The target was the transcriptional antiterminator Rof from Gammaproteobacteria: MTDYRPISCALYSRYEVAILHRTPLRVRWRAADGVTHVETLTPEDLVTRDGEEFLVGHNGAGESRCLRLDRVATVPADAQASPA

The starting binder was a 121-residue nanobody (VHH): QVQLVESGGGLVQAGGSLRLSCAASGFTSSDRDTHWYRQAPGKEREWVAAILDAAGDTHYADSVKGRFTISRDNAKNTVYLQMNSLKPEDTAVYYCNVYEWGDDLRPYNYWGQGTQVTVSS

Here is the predicted structure of the unmutated complex.
């Protein structure tokens, strides 16, 4: 049983648009080892596996990222809604 | 119970300064990101600035960059927004928004009730 909590449809759509336009996202997330990451991510895809949804992309150093959508926040540049 | 209380709003002449405070209580983690948003009458809520985690990584909307400074006083558990060179278009209700990062690696989102800032020409 997963503890994943789906994000809002509006936020999911914002990720879809960002992927389509390859709009870089400033993301904040905490790894399982306790390390905090704040980085710019080029979004590539949204994937679903085992009832969980993930943002796939790479950072400026070329490192791959696969971030569970309920475990990441974005820093909006011109957001009209709260970050998730 | 988590509480966020904004203060420091008021009426100020254009070109003036105000400092907003967001006092936090009831949080269980120091791993927190604080944002300021504002909403003018008839307009959508607009993001203003953020301070991410205790390391003090800061971000600003283009419309306030160079005029506003976000900072944190950990001893008082308070985040400040120093607003300089205020313009009438800065008139809005300013909201404090906090994300608390839990052991489940999820951000939990909290909002204050807002403080009014009015900048007269």
């Amino acid at each position: 049983m997963t503890d994943y909590r789906p994000i809002s449809c509006a936020l999911y759509s914002r990720y879809e648009v960002a992927i389509l336009h390859r709009t870089p996202l400033r993301v904040r997330w905490r790894a399982a080892d306790g390390v905090t990451h704040v980085e710019t991510l080029t979004p590539e895809d949204l994937v679903t596996r085992d009832g969980e949804e993930f943002l796939v992309g790479h950072n400026g150093a070329g490192e791959s990222r696969c971030l569970r959508l309920d475990r990441v926040a974005t820093v909006p540049a011109d957001a009209q809604a709260s970050p998730a | 119970q988590v509480q966020l209380v904004e203060s420091g709003g008021g009426l100020v002449q254009a070109g003036g300064s105000l400092r907003l405070s967001c006092a936090a209580s009831g949080f269980t983690s120091s791993d927190r990101d604080t944002h300021w948003y504002r909403q003018a009458p008839g307009k959508e809520r607009e993001w203003v600035a953020a301070i991410l985690d205790a390391a003090g990584d800061t971000h600003y909307a283009d419309s306030v960059k160079g005029r506003f400074t976000i900072s944190r006083d950990n001893a008082k558990n308070t985040v400040y927004l120093q607003m300089n060179s205020l313009k009438p278009e800065d008139t809005a209700v300013y909201y404090c928004n906090v994300y608390e990062w839990g052991d489940d690696l999820r951000p939990y989102n909290y909002w204050g009730q807002g403080t009014q800032v009015t900048v007269s020409s």

The site on Rof comprised strand residues, including Arg26, Arg28, Arg30, Thr36, Val38, Ala73 and Val75, loop residues such as Asp3, Arg5, Asp70, Arg71 and Pro76, and the helical Ala81. In the starting model, the nanobody's Asp33 formed a salt bridge with Rof Arg28, its framework Trp47 rested on Val75 and Pro76, and CDR3 supplied most of the other contacts. Both chains are numbered sequentially, without an antibody numbering scheme. All structures and all changes in binding were computed, and none was checked by experiment. Each trial made replacements in the nanobody and was compared with the parent sequence, the best design up to that point.

In the first trial, Leu105Arg in CDR3 improved the modelled interface. Leucine had lain against Rof Arg30, Ala31, Ala32 and Arg71. Arginine kept most of this packing and hydrogen-bonded to the Arg30 backbone, as the nanobody's Gly102 now did too. These bonds apparently outweighed the nearby positive charge of Arg71, and the variant became the parent sequence.

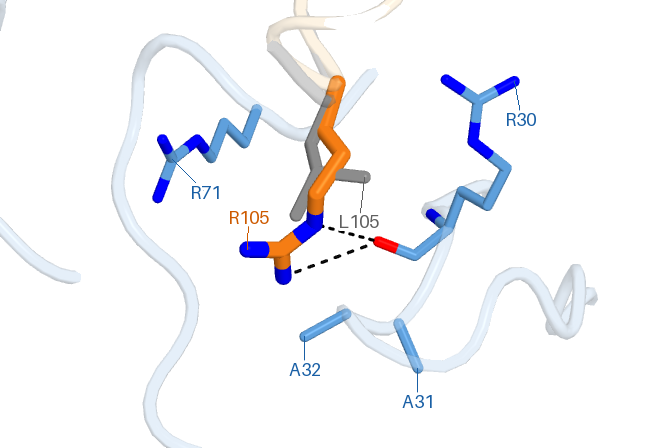
Leu105Arg beside Rof Arg30, Ala31, Ala32 and Arg71, with the old side chain gray, the new one orange and target residues blue. Here and below, any dashes link polar atoms that lie close in one sampled model; the text goes by what most predictions agree on, which may be fewer bonds.

Trp101Phe, also in CDR3, was predicted to be severely damaging, and no reliable complex was obtained. The tryptophan had spanned Rof Arg28, Trp29, Arg71, Val72 and Ala73, a surface that the smaller phenyl ring probably could not cover.

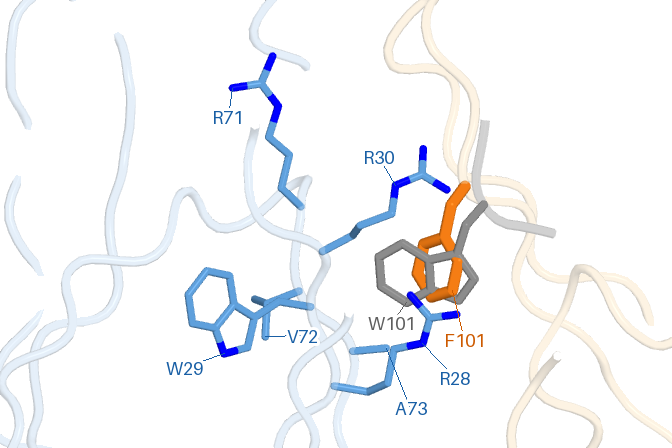
Trp101Phe, overlaid on the parent pose, with Rof Arg28, Trp29, Arg71, Val72 and Ala73.

His35Ile/Tyr99Glu ranked lower. Position 35 in CDR1 made no persistent contact with either side chain. In CDR3, Glu99 exchanged the tyrosine's packing on Rof Ala73 for a salt bridge to Arg28, while the nanobody's Asp31 lost its own bridge to that arginine and Trp101 left Arg71 and Val72. The new acid may simply have displaced an existing partner.

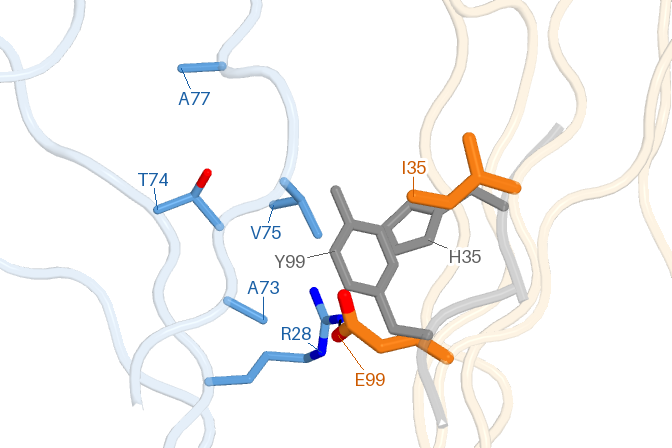
His35Ile/Tyr99Glu near Rof Arg28, Ala73 and Val75.

With Leu52Tyr in CDR2, the modelled interface deteriorated. Leucine had touched Rof Val38 and Val75; tyrosine kept Val75 and reached Arg28 but gave up Val38, which may have been a poor exchange in this background.

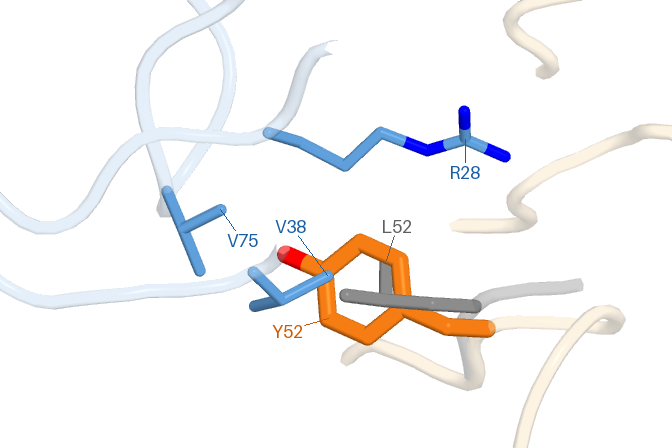
Leu52Tyr with Rof Arg28, Val38 and Val75.

Asp33Ser/Tyr108Asn was predicted to be strongly deleterious and left the binding mode uncertain. Asp33 in CDR1 had been paired with Rof Arg28, whereas Tyr108 in CDR3 only grazed Arg5. Loss of the salt bridge was the likelier cause, although neither replacement was tested alone.

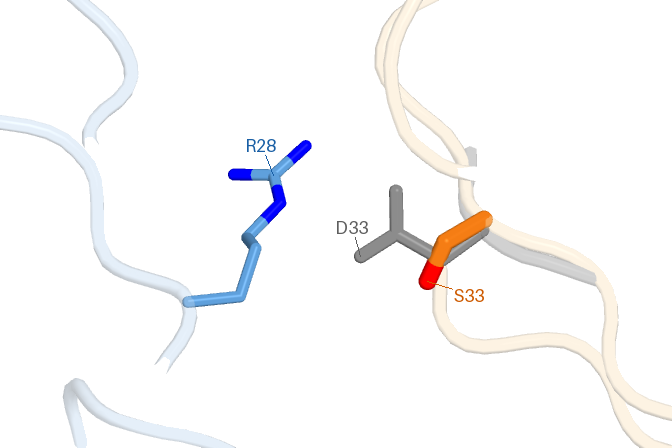
Asp33Ser, overlaid on the parent pose, with Rof Arg28.

The CDR3 variant Arg106Ile/Tyr108Phe/Asn109Lys ranked far lower, with no dependable placement on the target. Arg106 had formed a salt bridge with Rof Asp70 and a hydrogen bond to the Asp3 backbone, neither of which an isoleucine side chain can supply. Positions 108 and 109 had been marginal at the interface, so suspicion fell mainly on the loss of arginine.

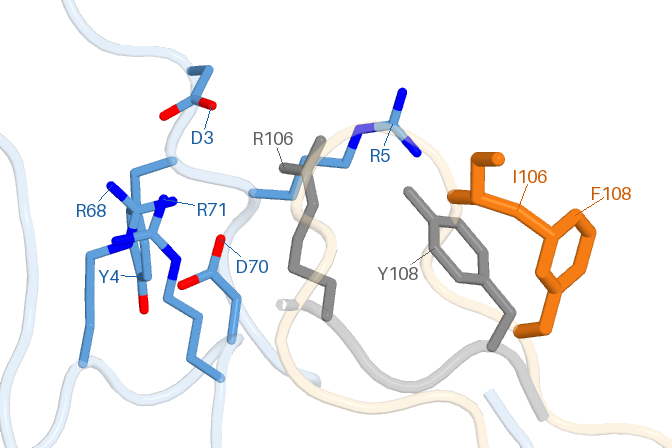
Arg106Ile/Tyr108Phe, overlaid on the parent pose, with Rof Asp3, Arg5, Arg68 and Asp70.

Arg105Trp was predicted to be damaging. The indole covered Rof Arg30, Ala31, Ala32 and Arg71, much as leucine had, but the hydrogen bonds from nanobody positions 105 and 102 to the Arg30 backbone disappeared. Bulk, it seemed, could not stand in for them.

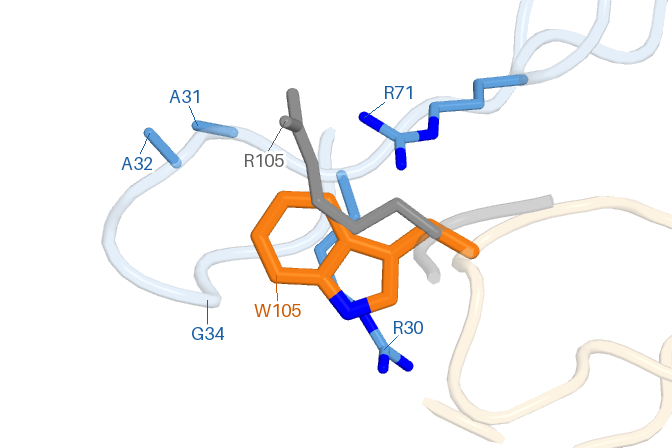
Arg105Trp against Rof Arg30, Ala31, Ala32 and Arg71.

The modelled interface deteriorated sharply with Asp31Asn/Arg105Ser. Asp31 in CDR1 had bridged Rof Arg28 and Arg30, whereas the neutral asparagine merely brushed Arg30 and Thr36. The short Ser105 retained only the contact with Arg71. Either loss could have contributed.

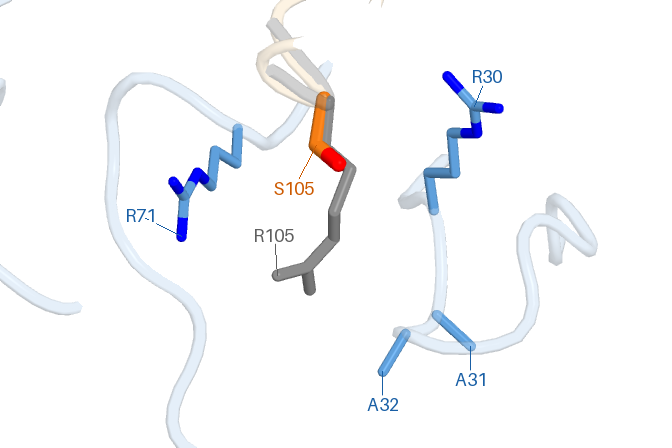
Arg105Ser with Rof Arg30, Ala31, Ala32 and Arg71.

Asp31Val alone was predicted to be highly deleterious, and the complex could no longer be modelled with confidence. Valine offered no charge to Rof Arg28 and Arg30, suggesting that the aspartate's salt bridges helped to anchor the nanobody.

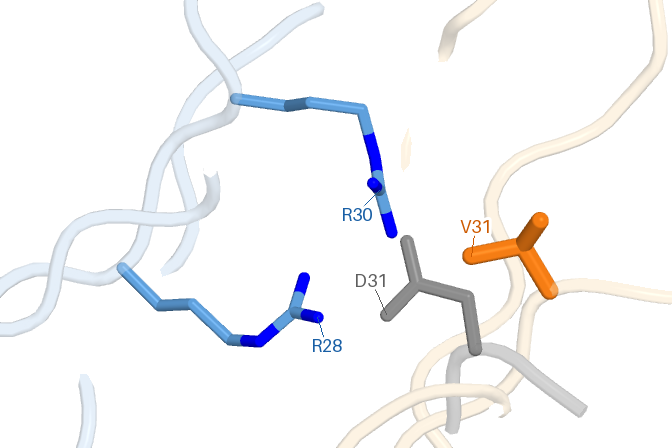
Asp31Val beside Rof Arg28 and Arg30.

Asp104Tyr/Arg105Lys/Arg106Pro ranked far lower and gave no convincing pose. This stretch of CDR3 had been tied to Rof Arg71, Arg30, Asp3 and Asp70 by polar contacts. Proline removed the side chain that paired with Asp70 and may have distorted the loop, but the individual effects could not be separated.

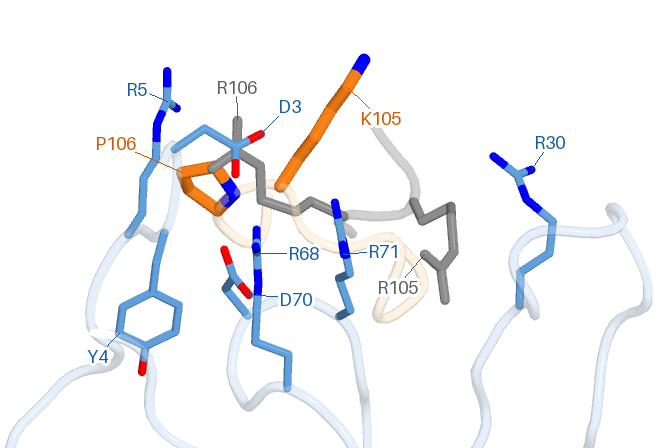
Arg105Lys/Arg106Pro, overlaid on the parent pose, with Rof Asp3, Arg30, Asp70 and Arg71.

Asp33Glu/Leu52Ile/Asp103Arg was predicted to be very damaging. Glu33 preserved the salt bridge to Rof Arg28, Ile52 moved from Val75 to Arg28, and Arg103 in CDR3 found no stable partner where aspartate had skimmed Arg30. Meanwhile, the nanobody's Asp31 lost Arg28, and Trp101 lost Arg71 and Val72. The longer acid may have disturbed its neighbours, and an added positive charge was probably ill suited to this basic patch.

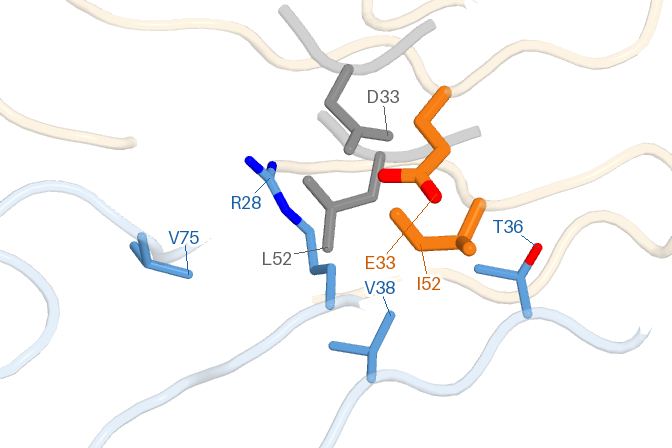
Asp33Glu/Leu52Ile with Rof Arg28, Thr36, Val38 and Val75.

The CDR2 variant Leu52Tyr/Ala55Val/His59Glu improved the modelled interface and became the parent sequence. Glu59 formed a salt bridge with Rof Arg26, against which histidine had only packed, and Val55 reached Thr36, which alanine had not. Tyr52 now touched Arg28 while keeping both Val38 and Val75, and the nanobody's Arg106 gained a salt bridge to Asp3. Since Leu52Tyr alone had ranked lower, the gain presumably required one or both of its companions.

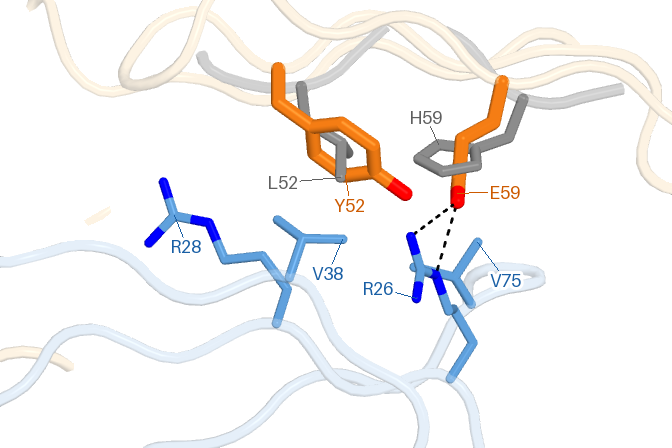
Leu52Tyr/His59Glu with Rof Arg26, Arg28, Val38 and Val75.

Asp31Asn, now made alone, was predicted to be strongly deleterious. The salt bridges to Rof Arg28 and Arg30 gave way to glancing contacts, and the nanobody's Val55 and Gly102 lost their hold on Thr36 and Arg30, respectively. Because asparagine is nearly the same shape as aspartate, the result pointed to charge as the important property.

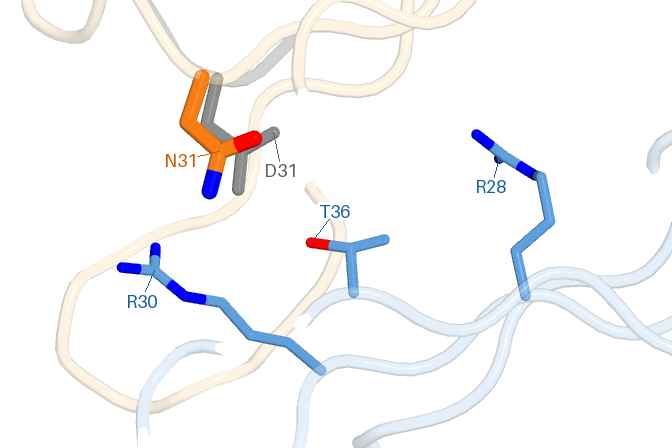
Asp31Asn near Rof Arg28, Arg30 and Thr36.

Asp31Tyr/Ala54Thr ranked far lower. Tyr31 lay against Rof Arg30 but could not form salt bridges, and in CDR2 neither Thr54 nor Val55 maintained contact with Thr36. The missing charge could have been sufficient explanation, so the effect of threonine remained unclear.

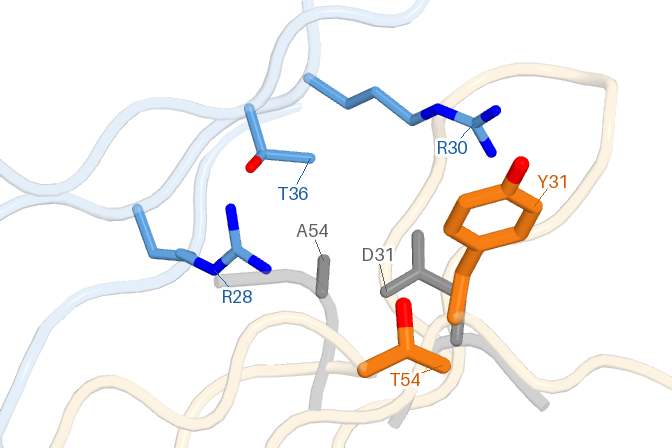
Asp31Tyr/Ala54Thr with Rof Arg28, Arg30 and Thr36.

With His35Pro/Glu59Pro/Asp104Gly, the modelled interface deteriorated greatly and no pose could be trusted. In the parent sequence, His35 touched Rof Val75, Glu59 paired with Arg26, and Asp104 made a backbone hydrogen bond to Arg71. Besides removing an acid from Arg26, the prolines may have disrupted the nanobody's strands, while glycine may have loosened CDR3.

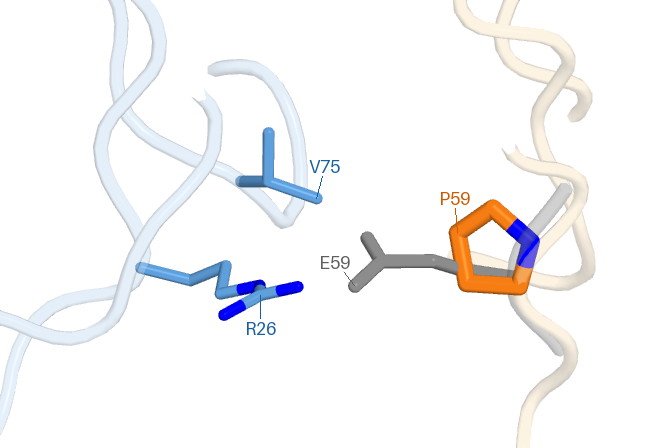
Glu59Pro, overlaid on the parent pose, with Rof Arg26 and Val75.

Asp31Arg/Asp104Thr was predicted to be severely damaging, again without a well-defined complex. Arg31 put a positive charge where aspartate had engaged Rof Arg28 and Arg30, making repulsion a plausible cause. Whether threonine affected the backbone bond to Arg71 could not be determined.

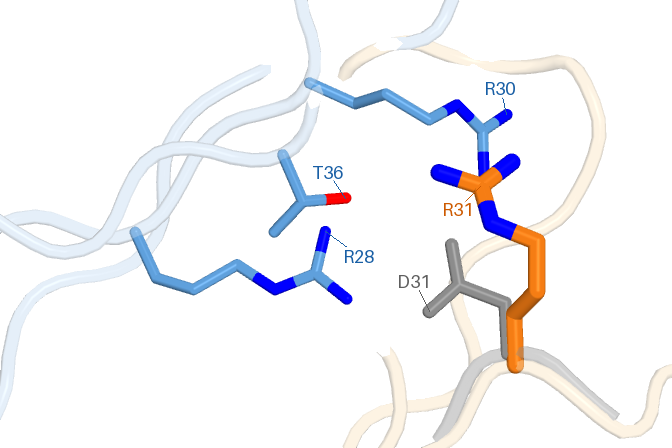
Asp31Arg, overlaid on the parent pose, with Rof Arg28, Arg30 and Thr36.

Tyr99Ile/Asn109Phe in CDR3 was predicted to be beneficial and was carried forward as the parent sequence. Ile99 retained little of the tyrosine's contact with Rof Ala73 and Ala77. However, Phe109 settled on Ala81, where asparagine had made no lasting contact, and the framework Trp111 joined it. This added nonpolar contact may explain the gain, though neither replacement was isolated.

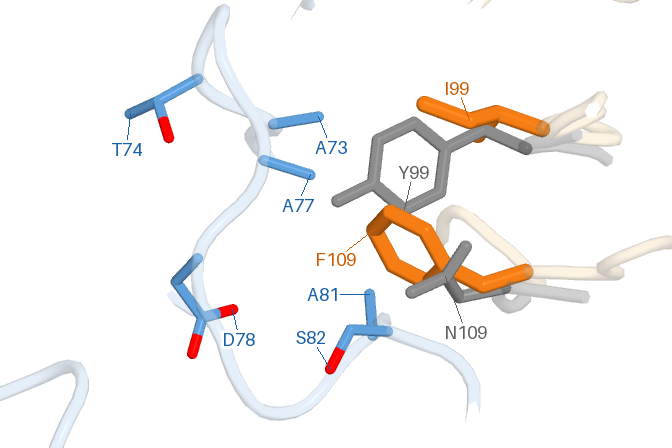
Tyr99Ile/Asn109Phe with Rof Ala73, Ala77 and Ala81.

Tyr52Leu/Ala54Tyr ranked much lower. Leu52 kept Rof Val38 but lost Arg28, and Tyr54 touched Thr36 as alanine had done, while the nanobody's Val55 lost Thr36 and Trp101 lost Arg71. Leucine had served adequately in earlier parents, so crowding by the ring at position 54 was a possible cause.

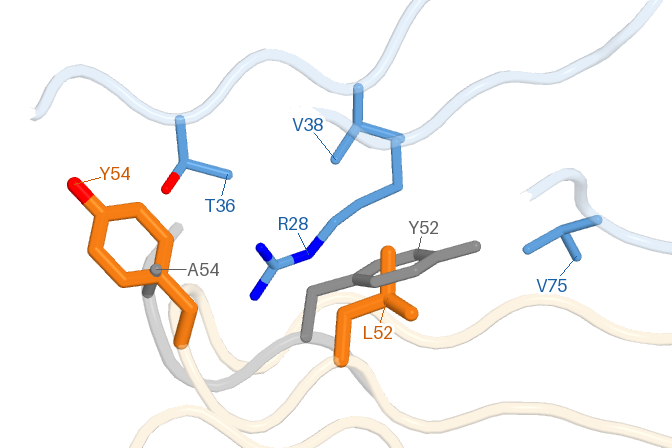
Tyr52Leu/Ala54Tyr with Rof Arg28, Thr36, Val38 and Val75.

Asp31Ile/Gly102Glu/Arg105Glu was predicted to be highly deleterious. Glu105 formed a salt bridge with Rof Arg71, and the nanobody's Asp104 formed one with Arg28. However, Ile31 lacked the aspartate's salt bridges, positions 102 and 105 no longer bonded to the Arg30 backbone, and Asp104 lost its backbone bond to Arg71. The new charge pairs apparently did not compensate.

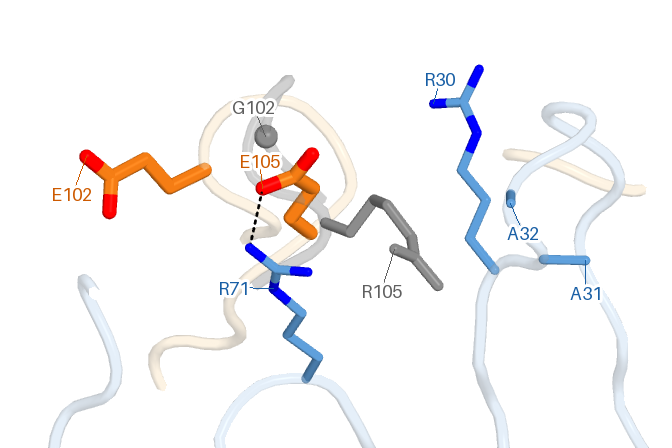
Gly102Glu/Arg105Glu with Rof Arg30, Ala31, Ala32 and Arg71.

The best design carried Leu52Tyr/Ala55Val/His59Glu/Tyr99Ile/Leu105Arg/Asn109Phe. It ranked far higher than the starting nanobody, and its interface was predicted with confidence.

Its sequence was: QVQLVESGGGLVQAGGSLRLSCAASGFTSSDRDTHWYRQAPGKEREWVAAIYDAVGDTEYADSVKGRFTISRDNAKNTVYLQMNSLKPEDTAVYYCNVIEWGDDRRPYFYWGQGTQVTVSS

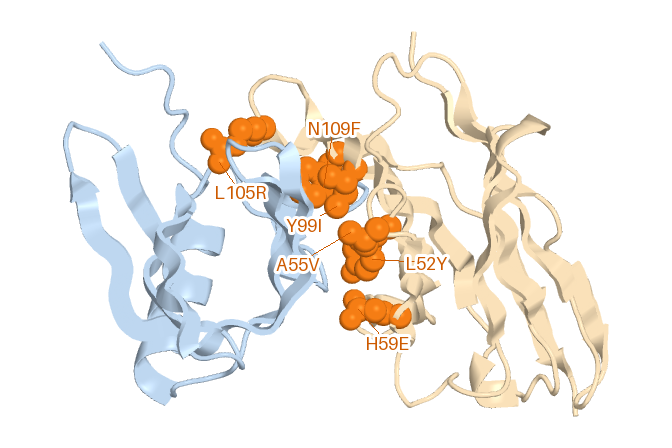
The final complex, with Rof pale blue, the nanobody pale orange and side chains that differ from the start as orange spheres.

Overall, the predictions favored a binder that met Rof's strand arginines with well-placed acids. The evidence was strongest for Asp31, facing Arg28 and Arg30, since every variant lacking it ranked far lower. Asp33 against Arg28 and Glu59 against Arg26 fitted the same pattern, although they were changed only in combination. In CDR3, the models preferred the large Trp101 across Arg28 and Arg71 to Ala73, Arg105 and Gly102 bonding to the Arg30 backbone, and Arg106 reaching Asp3 and Asp70. Around this core, the favored design placed nonpolar or aromatic side chains on the target: Trp47 on Val75 and Pro76, Tyr52 on Arg28 and Val38, the compact Ala54 and Val55 on Thr36, and Phe109 and Trp111 on Ala81. The predictions argued against neutralizing or reversing the charge at position 31, shrinking the ring at 101, and trading the hydrogen bond at 105 for bulk. Less directly, they disfavored prolines among the contact residues and new salt bridges gained at the expense of established contacts.